# A nanobody against an HTH domain-containing protein from Halovenus

The starting design is a 114-residue nanobody that brings all three CDR loops against helices and adjoining loops of its target, an HTH domain-containing protein from Halovenus. The target sequence may represent just one domain of that protein.

Target: MSEHGRETTYGLEDVTAVFEAREDYAEPLTATEVADELGCSRRTALNKLHDLESETDLTSKTVGARSRVWWIPVHV

Starting nanobody: QVQLVETGGGLVQPGGSLRLSCTASGFLANAKIMTWYRQAPGKQRELVAVINSALGTTNYTDSVRGRFTISRDNTKNMVYLQMNSLKPEDTAVYYCNVVLSKSWGQGTQVTVSS

Predicted complex (target, then binder):
């Protein structure tokens, strides 16, 4: 058994799966939308989105006044 | 980090077939969306095929639709590209990838002799 995360129920793969389950997997999502799918707080989802963005090609930008969206970058 | 290994390339005559294989391991190896890309000499890398295991769907760039089939082995982290009715314009290095991966494998060369 490797080092366990205390009561950690999801990892970066779980956040990735939120995007993968969309009909358009490149659809931009807000932290609130990700949180709703994971069943966690917006703050938790935001932290995980930042972690995933730092480790992967996940991309984000600010839209409107202070909203941020994340998406899987794809070109086809 | 994810490790990607492509195999199965080779030299084939027009109209021939090849089956490419891709093994993914490491971080994101369990991603539900896996892809094949190709890069011909002097051209930009282009997406060829996508398999989405979360939705059970596949999609293809127009130039290969009906000729190429992407598939995945549910018991392994392996993805395949069955290439039929090959044409000289399919000549390229083929790469697989998992969605969101920053890294690439070495690719496998496919050459269709004219």
């Amino acid at each position: 058994m490797s080092e366990h995360g205390r009561e950690t129920t999801y990892g970066l793969e779980d956040v990735t799966a939120v995007f993968e389950a969309r009909e358009d997997y490149a659809e931009p999502l807000t932290a609130t939308e990700v949180a709703d799918e994971l069943g966690c707080s917006r703050r938790t989802a935001l932290n995980k989105l930042h972690d995933l963005e730092s480790e992967t090609d996940l991309t984000s930008k600010t839209v409107g006044a202070r909203s941020r969206v994340w998406w899987i970058p794809v070109h086809v | 980090q994810v490790q990607l290994v492509e195999t199965g390339g080779g030299l084939v005559q027009p109209g021939g077939s090849l089956r490419l294989s891709c093994t993914a391991s490491g971080f994101l190896a369990n991603a539900k969306i896996m892809t094949w890309y190709r890069q011909a000499p002097g051209k930009q890398r282009e997406l060829v095929a996508v398999i989405n295991s979360a939705l059970g769907t596949t999609n293809y760039t127009d130039s290969v639709r009906g000729r190429f089939t992407i598939s995945r082995d549910n018991t392994k982290n392996m993805v395949y590209l069955q290439m039929n009715s090959l044409k000289p314009e399919d000549t390229a290095v083929y790469y697989c990838n998992v969605v969101l991966s920053k890294s690439w494998g070495q690719g496998t060369q496919v050459t269709v002799s004219s």

Every structure here is predicted, and every verdict on binding is computed from those models rather than measured. Numbering runs sequentially along each chain, not by an antibody scheme.

Target E20 is a focal point, hydrogen bonding with the backbone of CDR1 residues K32 and I33 and, through its own backbone, with N52 of CDR2. Nearby, binder I33 and V50 rest against target Y25. In CDR3, L100 lies among target T56, D57, L58 and I72, pairing backbones with D57. F27 of CDR1 covers target L12, E55 and T56, while framework L47 meets target V76.

Each design is compared with its parent, the best design up to that point.

## 1. I33H+L100R

With I33H in CDR1 and L100R in CDR3, the design is predicted to bind far worse. The parent sets I33 against target Y25 and L100 against target L58 and I72, but the variant cannot be placed reliably. Polar or charged groups may suit these surfaces poorly, though neither mutation is tested alone.

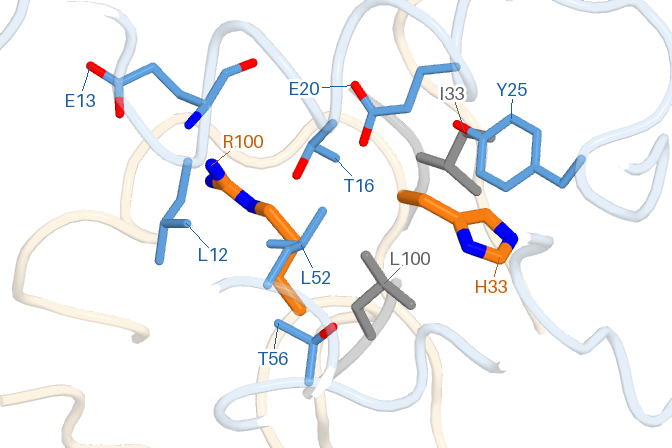
I33H+L100R is shown with old side chains in gray, new ones in orange, and target residues including T16, E20, Y25 and T56 in blue. Here and below, any dashes link polar atoms that lie close in one sampled model; a bond that most other predictions lack is treated as absent in the text.

## 2. F27M+S101N

Combining F27M in CDR1 with S101N in CDR3 leaves predicted binding about the same, and the parent stays. Methionine keeps the contact with target L12 but not those with E55 and T56, while binder position 101 only grazes target D57 either way. Binder N52 also loses its hydrogen bond to target E20. These losses carry no evident net cost.

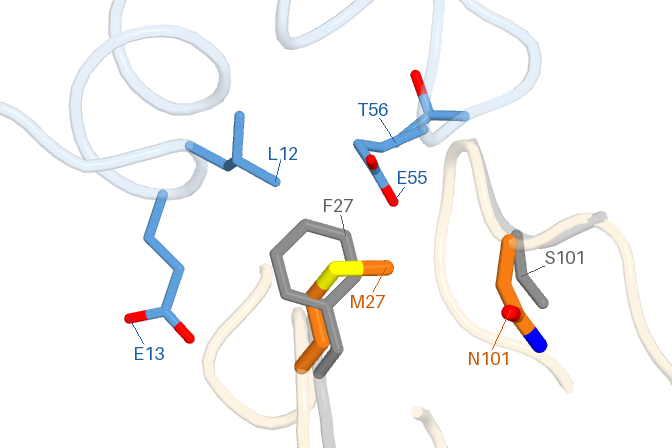
F27M+S101N appears with target L12, E13, E55 and T56.

## 3. L100F+K102W

The CDR3 pair L100F+K102W is predicted to bind worse. Both rings touch more of the target: F100 adds target T16, F19, E20 and L52, and W102 spreads from target T56 to E55 and D57. However, the hydrogen bond from binder N52 to target E20 disappears. The extra bulk may disturb the overall fit, so a broader contact need not be a better one.

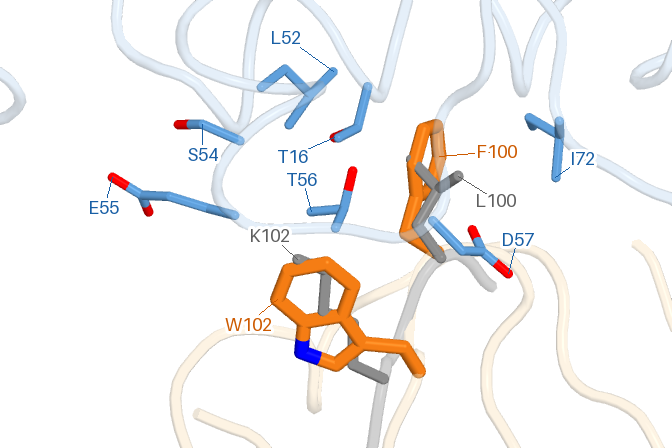
L100F+K102W is drawn with target residues including T16, L52, T56, D57 and I72.

## 4. F27Y+K102N

F27Y in CDR1 and K102N in CDR3 give a design predicted to bind worse. Tyrosine retains target L12 but leaves E55 and T56, and the short asparagine only brushes target T56, where lysine rested. Thinner coverage of this helix end from both loops is a possible cause.

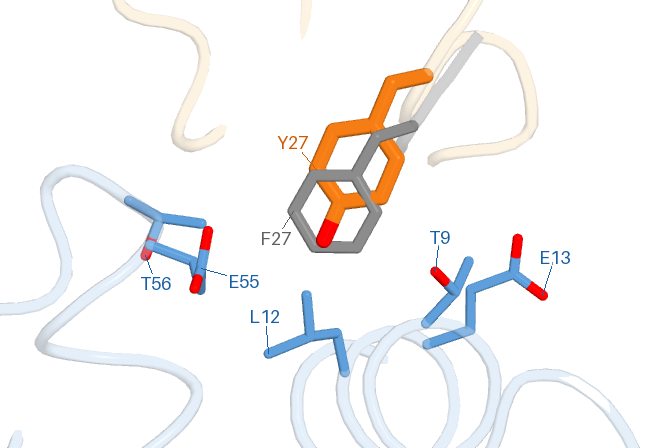
F27Y is shown beside target T9, L12, E13, E55 and T56.

## 5. L28A+L55S

After L28A in CDR1 and L55S in CDR2, predicted binding is worse. Binder L28 had only glancing contacts, whereas L55 lay against target A21 and E23; neither smaller replacement holds a consistent contact. Some packing appears elsewhere, but the hydrogen bonds from binder N52 to target E20 and from binder L100 to target D57 are lost, suggesting effects well beyond the mutated sites.

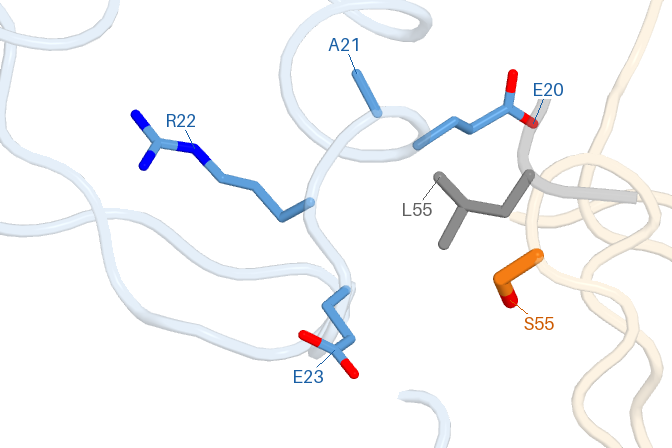
L55S appears with target E20, A21, R22 and E23.

## 6. I33Y+K102T

The design carrying I33Y in CDR1 and K102T in CDR3 is predicted to bind far worse. In the parent, I33 meets target E20 and Y25, and K102 meets target T56. The variant yields no dependable binding geometry to compare. As in design 1, a ring replaces I33, which hints at limited room there, although both designs contain another mutation.

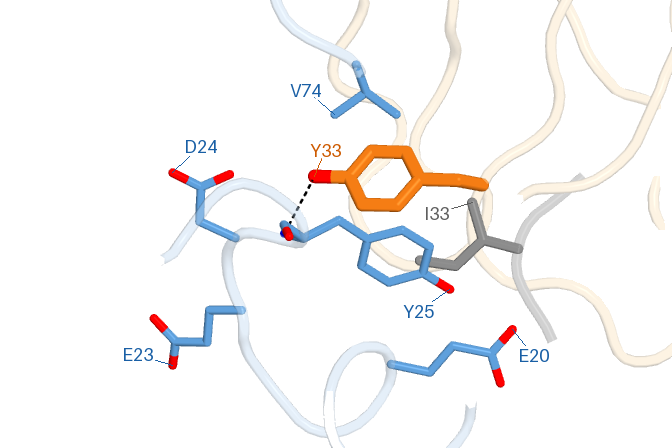
I33Y is drawn with target E20, E23, D24, Y25 and V74.

## 7. V50I

V50I, alone in CDR2, is predicted to bind better. Valine touches target Y25; isoleucine, one carbon larger, keeps that contact and also reaches target V76. The gain probably comes from filling a small nonpolar gap while preserving the branched shape. This design becomes the parent.

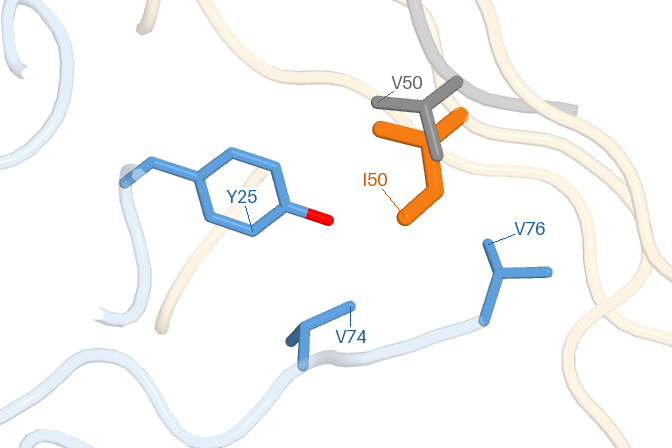
V50I is shown with target Y25, V74 and V76.

## 8. F27D+V99L

Adding F27D in CDR1 and V99L in CDR3 makes predicted binding far worse. In this parent, F27 lies against target T9, L12 and T56, and V99 against target E20 and I72. No trustworthy pose emerges for the variant. Exchanging a nonpolar ring for a negative charge on an acidic target is plausibly costly, but the longer leucine may also contribute.

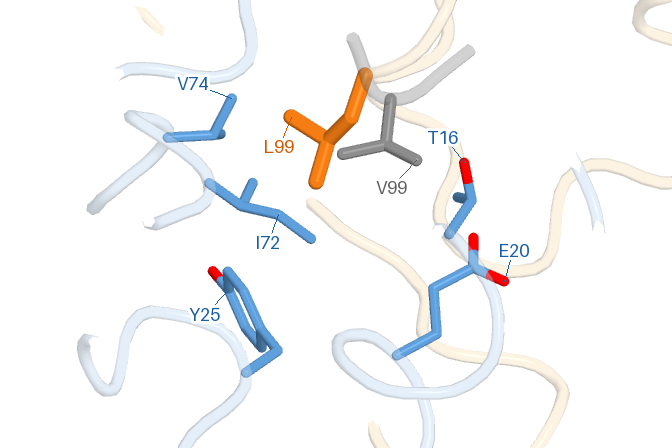
V99L is shown with target T16, E20, Y25, I72 and V74, with the variant laid onto the parent's pose.

## 9. L100I+K102R

With L100I+K102R in CDR3, the nanobody is predicted to bind better. Lysine simply rested on target E55 and T56. Arginine adds hydrogen bonds to the backbone of target E53, S54 and T56 and a salt bridge with D57. Its guanidinium group is well suited to the carbonyls typically exposed where a helix ends.

Binder I100 trades packing on target D57 and L58 for T16 and L52 while keeping its backbone bond to D57. Arginine offers the more obvious explanation, but the two effects are not separated. Both mutations carry forward.

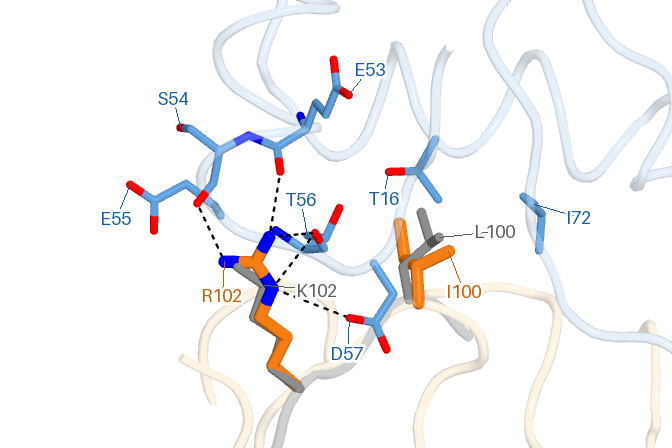
L100I+K102R appears with target T16, E53, S54, E55, T56, D57 and I72.

## 10. L28E+A31Y

The CDR1 combination L28E+A31Y is predicted to bind far worse. Binder L28 now rests against target E13 and T16, and glutamate in its place puts a negative charge close to that of E13. Repulsion is a likely cause. Binder position 31 only skims target E20 before and after, though a cost from tyrosine cannot be excluded.

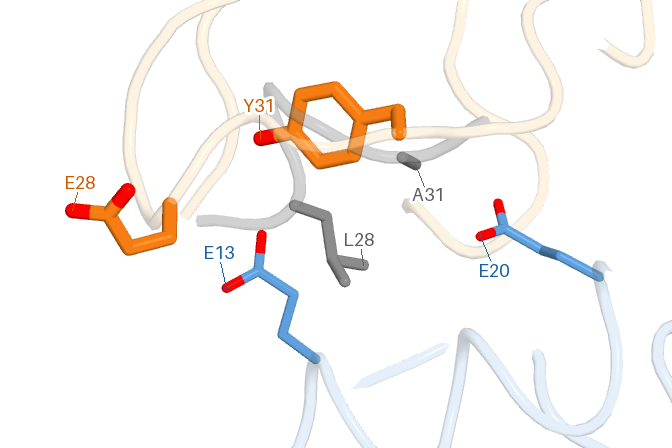
L28E+A31Y is shown with target E13 and E20, with the parent laid onto the new pose.

## 11. K32H+L55V

K32H in CDR1 together with L55V in CDR2 gives better predicted binding. Histidine preserves lysine's packing and backbone hydrogen bond with target E20, while valine moves the contact at binder position 55 from target E23 to A21. Binder F27 regains target T56, and binder A54 regains target E20. A slightly closer fit may explain the gain, which cannot be assigned to either mutation alone. Both join the parent.

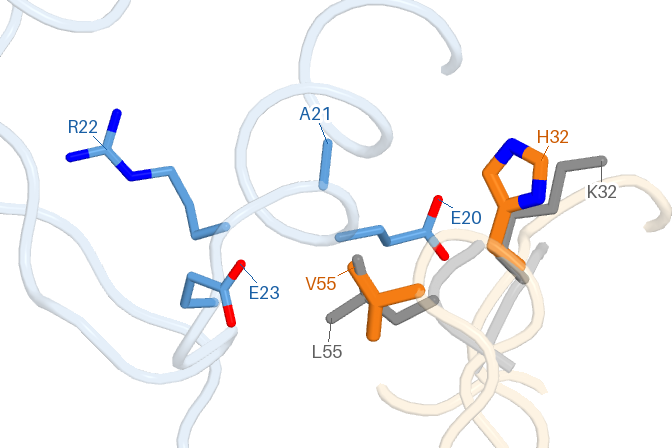
K32H+L55V is drawn with target E20, A21, R22 and E23.

## 12. I33S+R102Y

Pairing I33S in CDR1 with R102Y in CDR3 yields a design predicted to bind far worse. Serine adds hydrogen bonds to target E20 and Y25, but tyrosine merely lies against target E55 and T56, without arginine's hydrogen bonds or salt bridge. The nanobody shifts, and its F27 leaves target L12 and T56. The new polar contacts apparently fail to compensate.

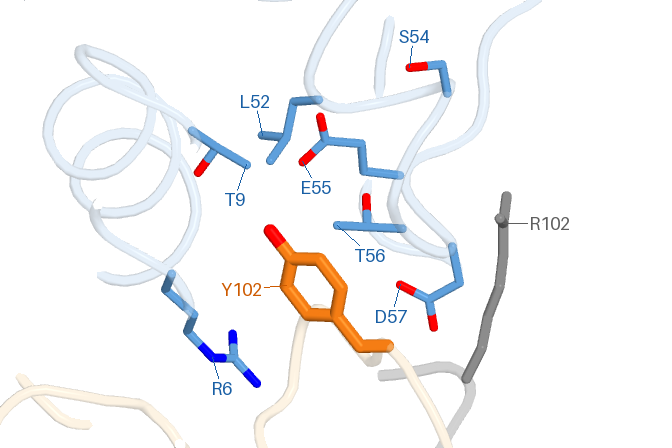
R102Y appears with target residues including S54, E55, T56 and D57.

## 13. F27L+S101E

For F27L in CDR1 plus S101E in CDR3, the prediction is far worse binding. Leucine keeps target T9 and L12 but loses T56. The CDR1 backbone gains hydrogen bonds to target E13, while binder N59 and V99 lose target V76 and V74. Binder E101 hardly touches target D57, yet its charge may be unwelcome nearby. The contacts do not fully explain so large a drop.

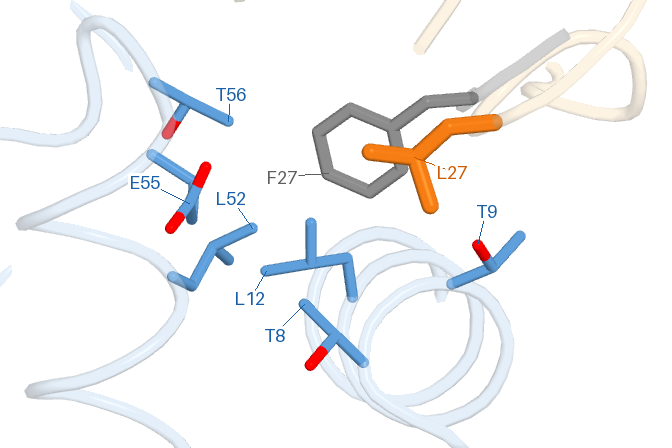
F27L is shown with target T8, T9, L12, L52, E55 and T56.

## 14. G26T

The single CDR1 mutation G26T is predicted to bind far worse. Glycine scarcely reaches target E13, and threonine makes no lasting contact. The losses lie elsewhere: binder F27 leaves target L12 and T56, and binder A54 leaves target E20. Glycine allows backbone angles that threonine disfavors, so it may let the loop position its aromatic neighbor.

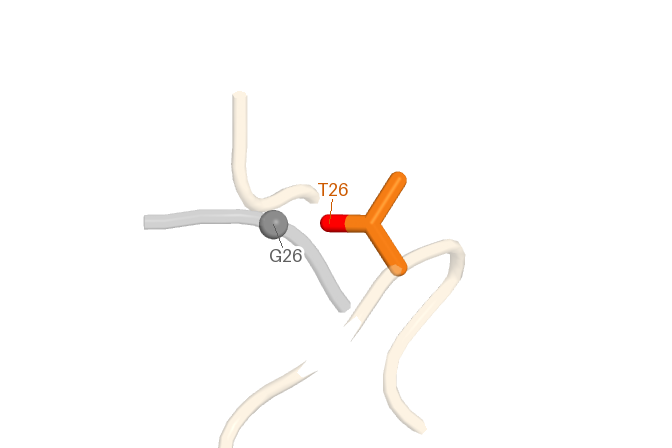
G26T is shown with the parent laid onto the new pose and no target residue near enough to draw.

## 15. H32G+R102N

With H32G in CDR1 and R102N in CDR3, predicted binding becomes far worse. Glycine keeps the backbone hydrogen bond to target E20 but has no side chain to rest against it. Asparagine still touches target T56, yet loses arginine's bonds to the target backbone and its salt bridge with D57. As in design 12, the result points to binder R102 without isolating it.

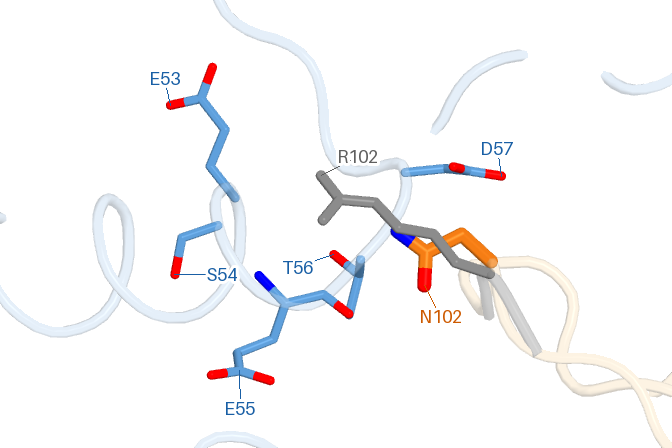
R102N is drawn with target E53, S54, E55, T56 and D57.

## 16. N52W

On its own, N52W in CDR2 is predicted to bind far worse. Tryptophan keeps a hydrogen bond to the backbone of target E20 and spreads across E20, R22, E23, D24 and Y25. Meanwhile, binder A54 and V55 lose target E20 and A21. The large ring may displace its own loop while covering charged groups that prefer water.

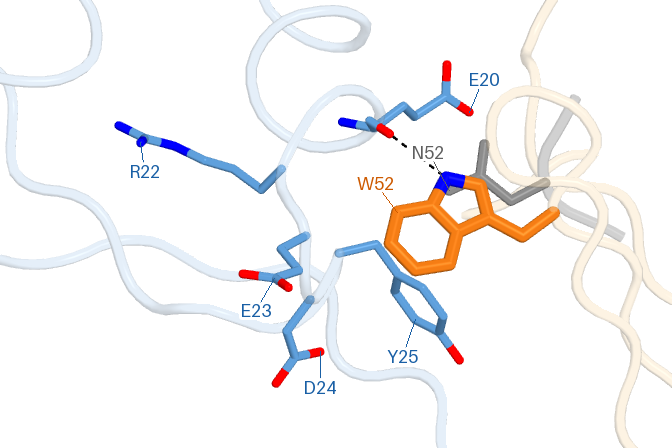
N52W appears with target E20, R22, E23, D24 and Y25.

## The resulting design and the target's preferences

The best overall is design 11, which carries K32H+V50I+L55V+L100I+K102R and is predicted to bind far better than the start, with a confidently modelled interface.

Final nanobody: QVQLVETGGGLVQPGGSLRLSCTASGFLANAHIMTWYRQAPGKQRELVAIINSAVGTTNYTDSVRGRFTISRDNTKNMVYLQMNSLKPEDTAVYYCNVVISRSWGQGTQVTVSS

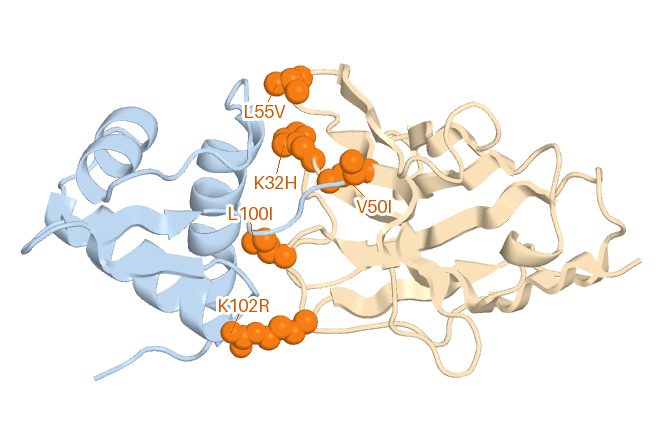
The whole final complex shows the target in pale blue and the binder in pale orange, with side chains that differ from the start as orange spheres.

The predictions favor medium-sized, branched nonpolar side chains across much of the interface: binder I33 and I50 against target Y25, with I50 extending to target V76, and binder V99 and I100 against target I72. They also favor arginine at binder position 102, where it can engage both the backbone of a target helix end and target D57. Around target E20 and A21, the preferred arrangement combines backbone hydrogen bonds from binder H32 and I33 with compact N52 and V55. In CDR1, the models favor phenylalanine at position 27 against target L12, flanked by glycine at 26 and leucine at 28.

The same predictions argue against replacing binder G26 or placing tryptophan at position 52. Less certainly, because the mutations come in pairs, they disfavor acidic residues at binder positions 27, 28 and 101, rings at 33 and 100, and the loss of R102. On this target, modest changes in shape and a well-placed positive charge fare better in the models than large additions of bulk.